# Edits to a minibinder for a mitomycin antibiotics/polyketide fumonisin biosynthesis protein

The starting design is a 63-residue minibinder that lays its second strand alongside a strand of its target, a mitomycin antibiotics/polyketide fumonisin biosynthesis protein from Actinomycetota.

Starting design: MKKYLVTVFAKNKNGFELELEYYVEVDISKEEVKKQAKEAFAPHLEDDTKARVEVEEYDDDDQ

Target: MTDSVGLTEQERYLFDLHGYVVRRGVLSVNEVQALNVAVDLLALPEPAAPIMSQRFSRHLSSARCFRDLIDHRAVLDVMIELCGEYVRLDHAYGIAMNPGQSGLGLHGGGTPHDPAQYYEVRAGRMYNGLVSAQWALVDHRPGDGGFGCIPGSHRASFPLPSPVPLDWVTEVTLTAGDVVIFTEALTHCTLAWRGSGPRRTLLYKYAPGHLAWGKNYVEDLSELAASGALTPRQRVLMDPPSVSPRQSLLAYRD

Predicted starting complex, target first:
Amino acid sequence: MTDSVGLTEQERYLFDLHGYVVRRGVLSVNEVQALNVAVDLLALPEPAAPIMSQRFSRHLSSARCFRDLIDHRAVLDVMIELCGEYVRLDHAYGIAMNPGQSGLGLHGGGTPHDPAQYYEVRAGRMYNGLVSAQWALVDHRPGDGGFGCIPGSHRASFPLPSPVPLDWVTEVTLTAGDVVIFTEALTHCTLAWRGSGPRRTLLYKYAPGHLAWGKNYVEDLSELAASGALTPRQRVLMDPPSVSPRQSLLAYRD
Amino acid sequence: MKKYLVTVFAKNKNGFELELEYYVEVDISKEEVKKQAKEAFAPHLEDDTKARVEVEEYDDDDQ
């Protein structure tokens, strides 16, 4: 029982081809409801024009259901394959948008090479910098907007041209409880939100054990790890970046 | 139009410390953006006098 931890064969092929995969129905209706209640309890101000997109962070301490996503089996096993057995959580935030907000333009993509946003395949293994899991807390139907990307752009060797043709951008549709997993080498965006109600997503970004994107994120997560609120596996994912010594997530698969 | 990154650090009414971050494109001063952010968030905060709001203006420069 050695290769069931990560992506399926089909998922691996599609991730390499497109730069992302979607796992559907990962969260139950009850789990989605608990997460939405937890977001309600953050008492966020309503995002409105002229705000383009609103992020919130430092919320992991506020509810166990947010912390449960840190090491959700359907994501953790994928992150171990993509970032290695010493994978760490680099940072997490949520996005809240109301209909009419414009989103954020295309970003990401490792051309020229970005030390934190790369995708390489060597000897049949994938090597990534930052890899993101984006959990949908509401439906993202065709035409609603939300997560958009240029499929395959994680492997593009040349700079993104300007202007970008609109038909290069794929809108990724989701149902509440789905998760999209993508390499940060993928050129991606937040499309303008036109859903029938608020958009809510929770993002968890992972890195190989030796890589950190932001110094302040390491400090924030170290504080949470010291709080006693985490399970042993979650605490290992919060370890500060290092090459050695590190605890392997393979010892915590159960 | 001017582009601003607004960051709000505050404790909400349920006692959770949060960081909010957003981009706006508006035709008002940095000080007015800061004032509007404080007003918008005040109803959601435990103590709006202790909220810290940072506003950074940026141009249409290359990233």

Binder E19, E21 and Y23 form backbone hydrogen bonds with target S57, R55 and M52. Binder L18, L20, Y22 and V24 cover a largely nonpolar surface that includes target L42, P45, P50 and I51, while F41 and H44 of the binder's first helix rest against target P45.

All structures and binding effects here are model predictions, and experiments might show otherwise. Each variant makes one edit to the running best, initially the starting design.

## E to N at position 25

Binder E25, on the second strand, only grazes target P50. With N here, predicted binding stays about the same. The new side chain brushes target P50 and M52, and binder Y23 gains contact with M52, apparently too little to matter. The edit is not kept.

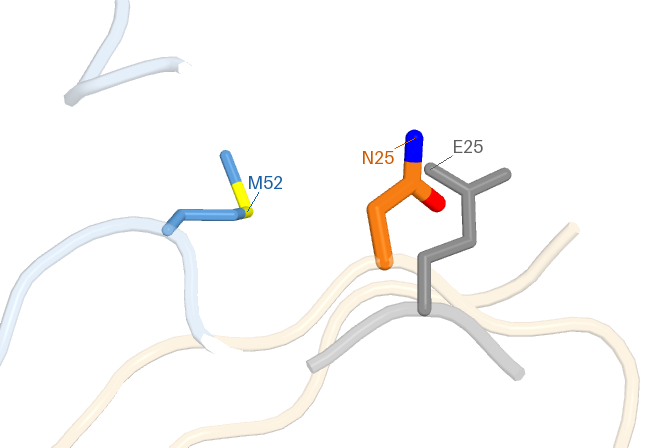
E to N at position 25 beside target M52, with the old side chain gray, the new one orange and the target blue. Each close-up shows one of several predicted models, with close polar atoms joined by dashes; the text goes by what most predictions agree on, which may be fewer bonds.

## L to Q at position 18

Binder L18 lies against target L42 and H59. The variant's modelled interface is likely on a par with that of the running best. Q18 trades that packing for a hydrogen bond to the backbone of target L42, and binder E19 gains one to target S57. The gains may offset the loss, and L18 stays.

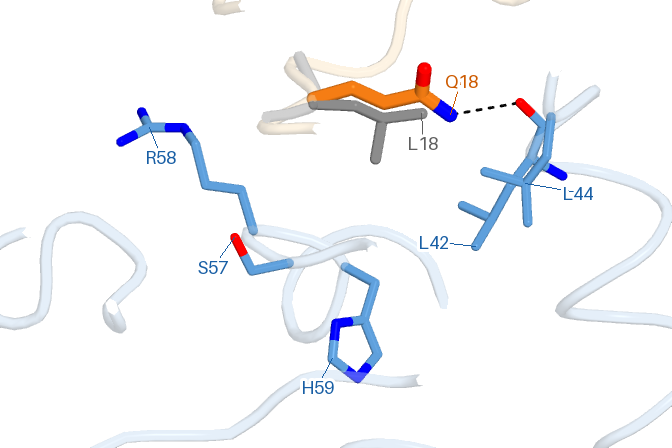
L to Q at position 18, with target L42, L44, S57, R58 and H59.

## E to I at position 17

Binder E17 makes only slight contact with target R58. Of the running best and this variant, neither is predicted to be the better binder. I17 skims target S57 and R58, and binder F9 now meets R58. The position seems too peripheral to reward a nonpolar side chain, and E17 remains.

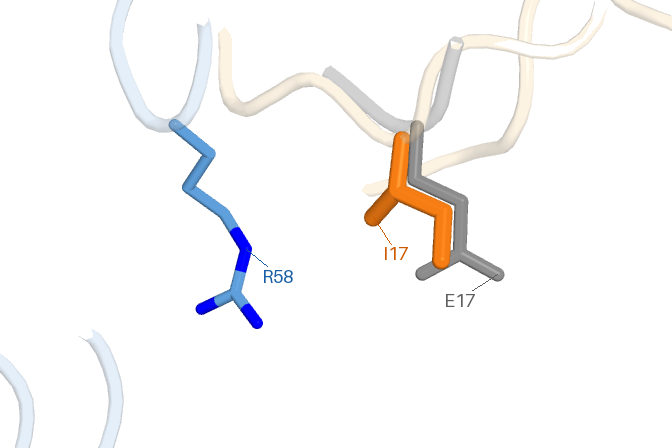
E to I at position 17, beside target R58.

## V to S at position 24

Binder V24 sits against target P50 and I51. The edit basically leaves predicted binding as it was. The smaller S24 hardly reaches P50, and binder Y23 loses its backbone bond to target M52. Binder F41 picks up target I51, which may compensate. V24 is retained.

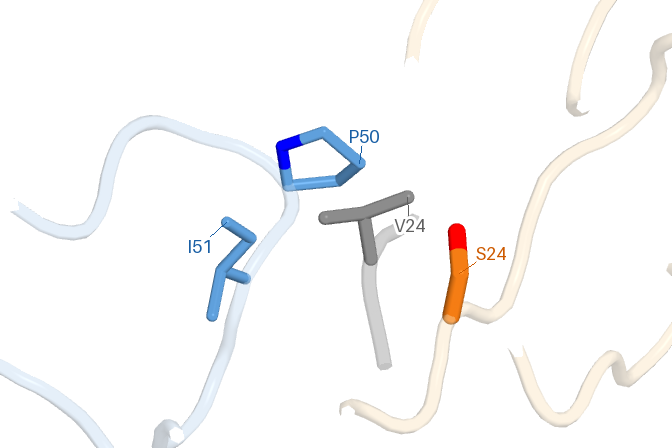
V to S at position 24, with target P50 and I51.

## Y to R at position 23

Binder Y23 pairs with the backbone of target M52 and touches target L104. Relative to the running best, the variant's predicted affinity is raised. R23 keeps both interactions and brings its positive charge near target R55, which would ordinarily be unfavorable, so the contacts do not explain the gain. The edit is carried forward.

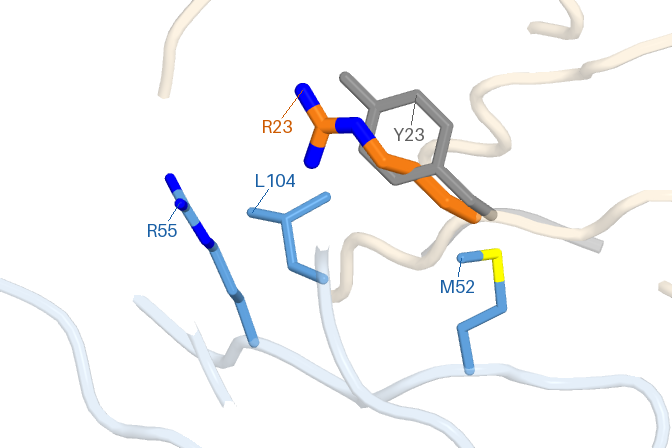
Y to R at position 23, with target M52, R55 and L104.

## D to A at position 61

Binder D61, in the loop ending the chain, has no lasting contact with the target. In the model, binding probably persists unchanged. A61 makes no stable contact either, which likely explains why removing the charge matters little. D61 stays.

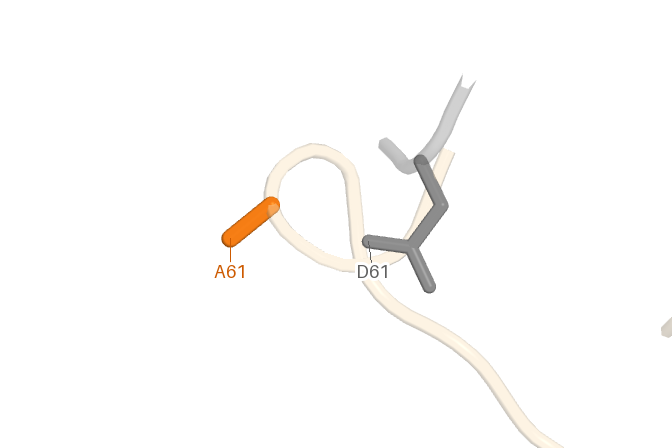
D to A at position 61, with the old binder laid onto the new pose and no target residue near enough to draw.

## Q to Y at position 63

Q63, the binder's last residue, rests on target L104. The computed interface is likely about as good as the running best's. Y63 lies against target H107 instead, so a presumably flexible chain end may just exchange one contact for another. The edit is set aside.

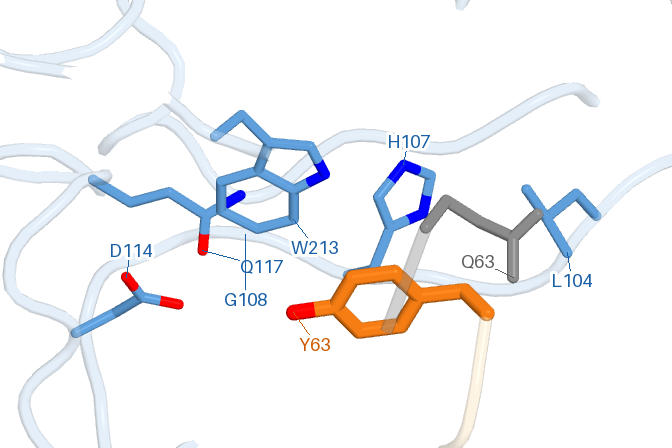
Q to Y at position 63, with the old binder laid onto the new pose, near target residues including L104, H107 and W213.

## L to Y at position 18

In the running best, binder L18 still contacts target L42 and H59. Of the two designs, the better predicted binder is the running best. Y18 loses that packing and only brushes target P45, S57 and R58. Since polar Q is tolerated here, the likely trouble is a ring too bulky for the site, with no hydrogen bond to compensate. L18 stays.

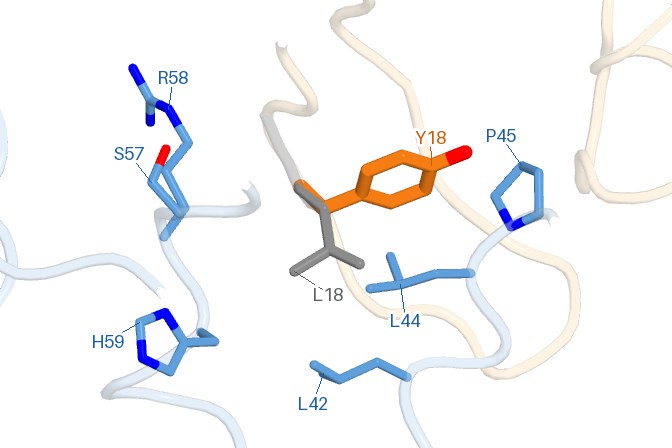
L to Y at position 18, with target L42, L44, P45, S57, R58 and H59.

## L to V at position 20

Binder L20, midway along the pairing strand, touches target P45 and F56. What this edit does is boost predicted binding. V20 lies against target Q54 instead. Valine is shorter and, being beta-branched, favors strands, so it may fit the paired strands more comfortably. The edit joins R23 in the running best.

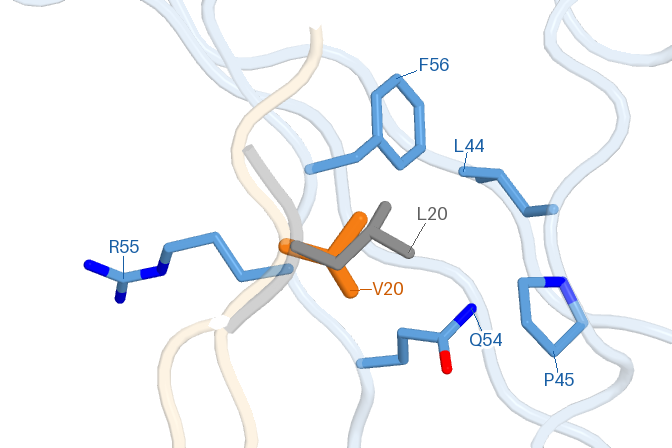
L to V at position 20, with target L44, P45, Q54, R55 and F56.

## E to T at position 21

Binder E21 pairs backbone to backbone with target R55. Expected affinity is neither raised nor lowered by the edit. T21 keeps the same hydrogen bonding, suggesting that the main chain matters more here than a negative charge. E21 remains.

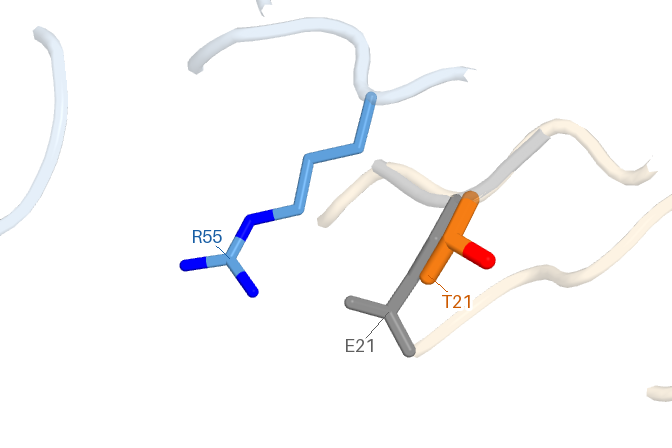
E to T at position 21, beside target R55.

## F to L at position 41

Binder F41 reaches from the helix to target P45. For this variant, predicted binding deteriorates sharply. The leucine still touches P45, and binder E19 gains a hydrogen bond to target S57, so the contacts alone do not explain the drop. An aromatic face may suit the proline ring better, or brace the binder's helix against its sheet. F41 is retained.

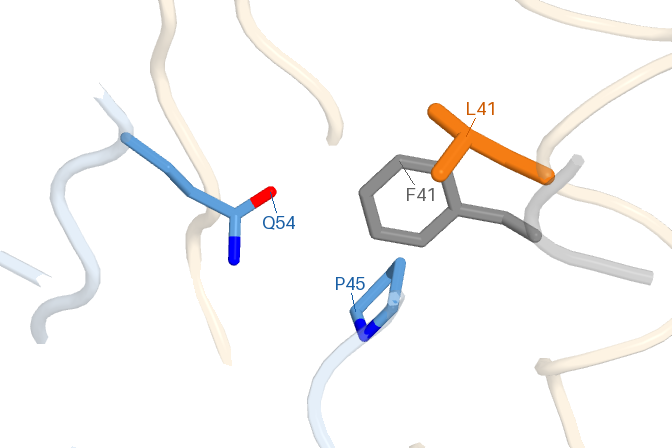
F to L at position 41, with target P45 and Q54.

## E to D at position 25

Binder E25 now lightly touches target P50 and M52. The variant's predicted interface is likely equal to that of the running best. The shorter D25 holds no lasting contact, which again suggests that this position contributes little. The edit is not kept.

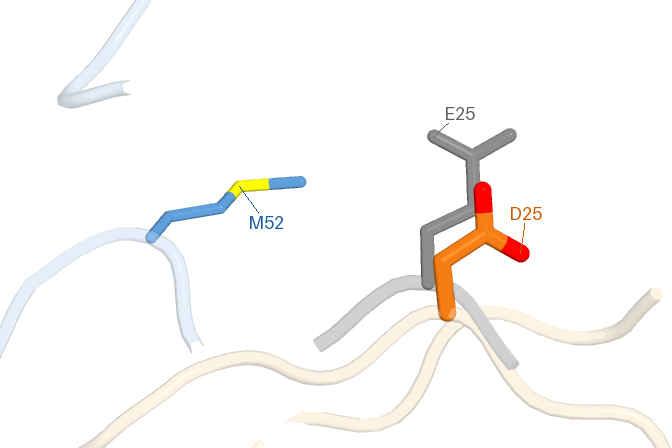
E to D at position 25, beside target M52.

## Y to V at position 22

Binder Y22, on the pairing strand, leans on target I51. Between the running best and the variant, the prediction favors the running best. V22 touches target I51 and Q54, so no partner is lost, but it probably covers less surface than the broad ring. Y22 stays.

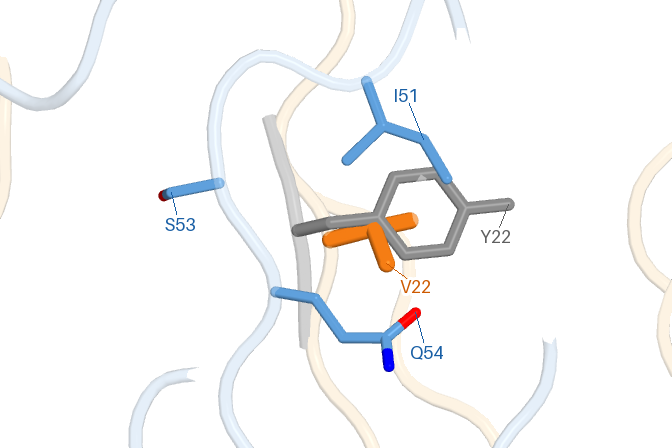
Y to V at position 22, with target I51, S53 and Q54.

## F to Q at position 16

Binder F16, early in the second strand, meets S62 in a target helix. The edit leaves modelled binding essentially where it was. Q16 also meets S62, and binder Y22 gains contact with target Q54. A small, polar serine presumably has little need of an aromatic partner. F16 remains.

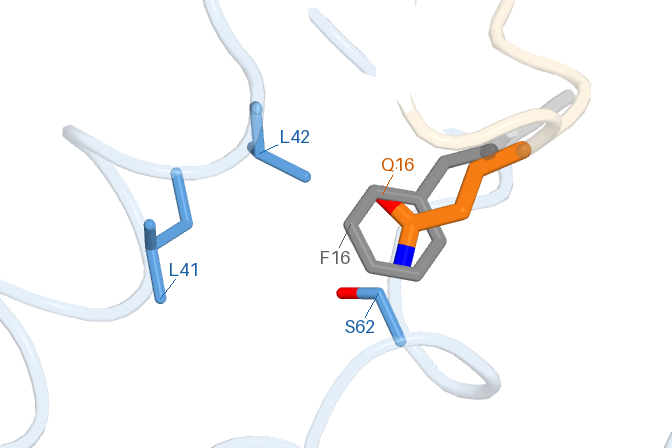
F to Q at position 16, with target L41, L42 and S62.

## A to I at position 40

Binder A40, in the helix, scarcely reaches target P45. Relative to the running best, the variant's computed affinity is raised. I40 fits against target P45, P50 and I51, probably filling nonpolar space that alanine leaves open. The edit is carried forward.

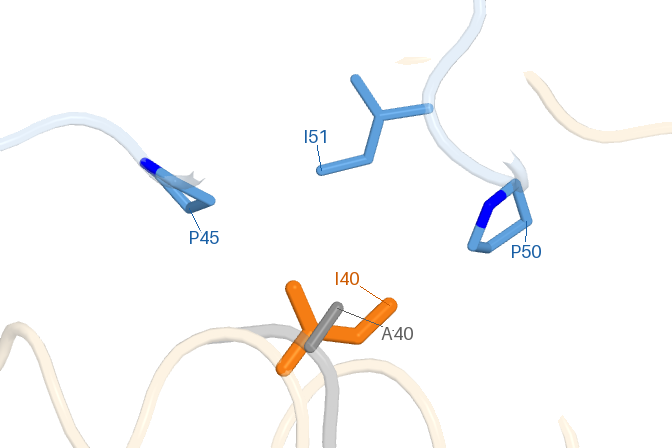
A to I at position 40, with target P45, P50 and I51.

## The design with R23, V20 and I40

The overall best combines Y to R at position 23, L to V at position 20 and A to I at position 40. It is predicted to bind far better than the starting design, with a confidently modelled interface.

Final design: MKKYLVTVFAKNKNGFELEVEYRVEVDISKEEVKKQAKEIFAPHLEDDTKARVEVEEYDDDDQ

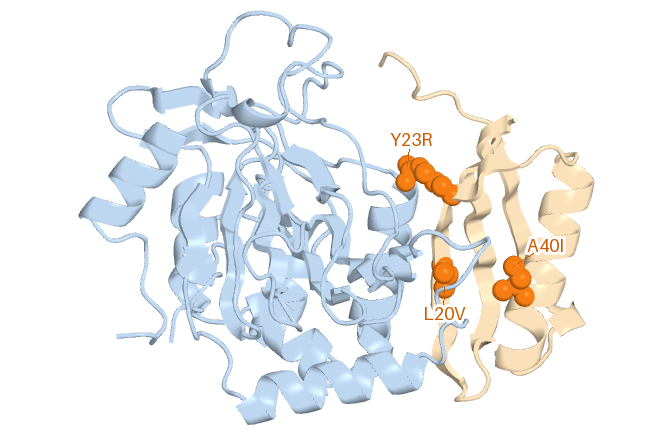
The whole final complex, with the target pale blue, the binder pale orange and side chains that differ from the start as orange spheres.

## What this target wants from a binder

The predictions favor a strand that pairs with target R55 and S57 through the backbone of binder positions 21 and 19, together with nonpolar cover for target P45, P50 and I51. On the binder's helix, they prefer isoleucine to alanine at 40 and strongly prefer phenylalanine to leucine at 41. On the strand, they favor compact valine at 20, tyrosine at 22 and a medium-sized side chain, leucine or glutamine, at 18. Arginine is preferred to tyrosine at 23, for reasons the contacts leave open.

The edits tried at binder positions 16, 17, 21, 24, 25, 61 and 63 make little predicted difference. What the predictions disfavor is a bulky ring at 18, or a smaller aliphatic side chain in place of the aromatic one at 22 and, above all, at 41.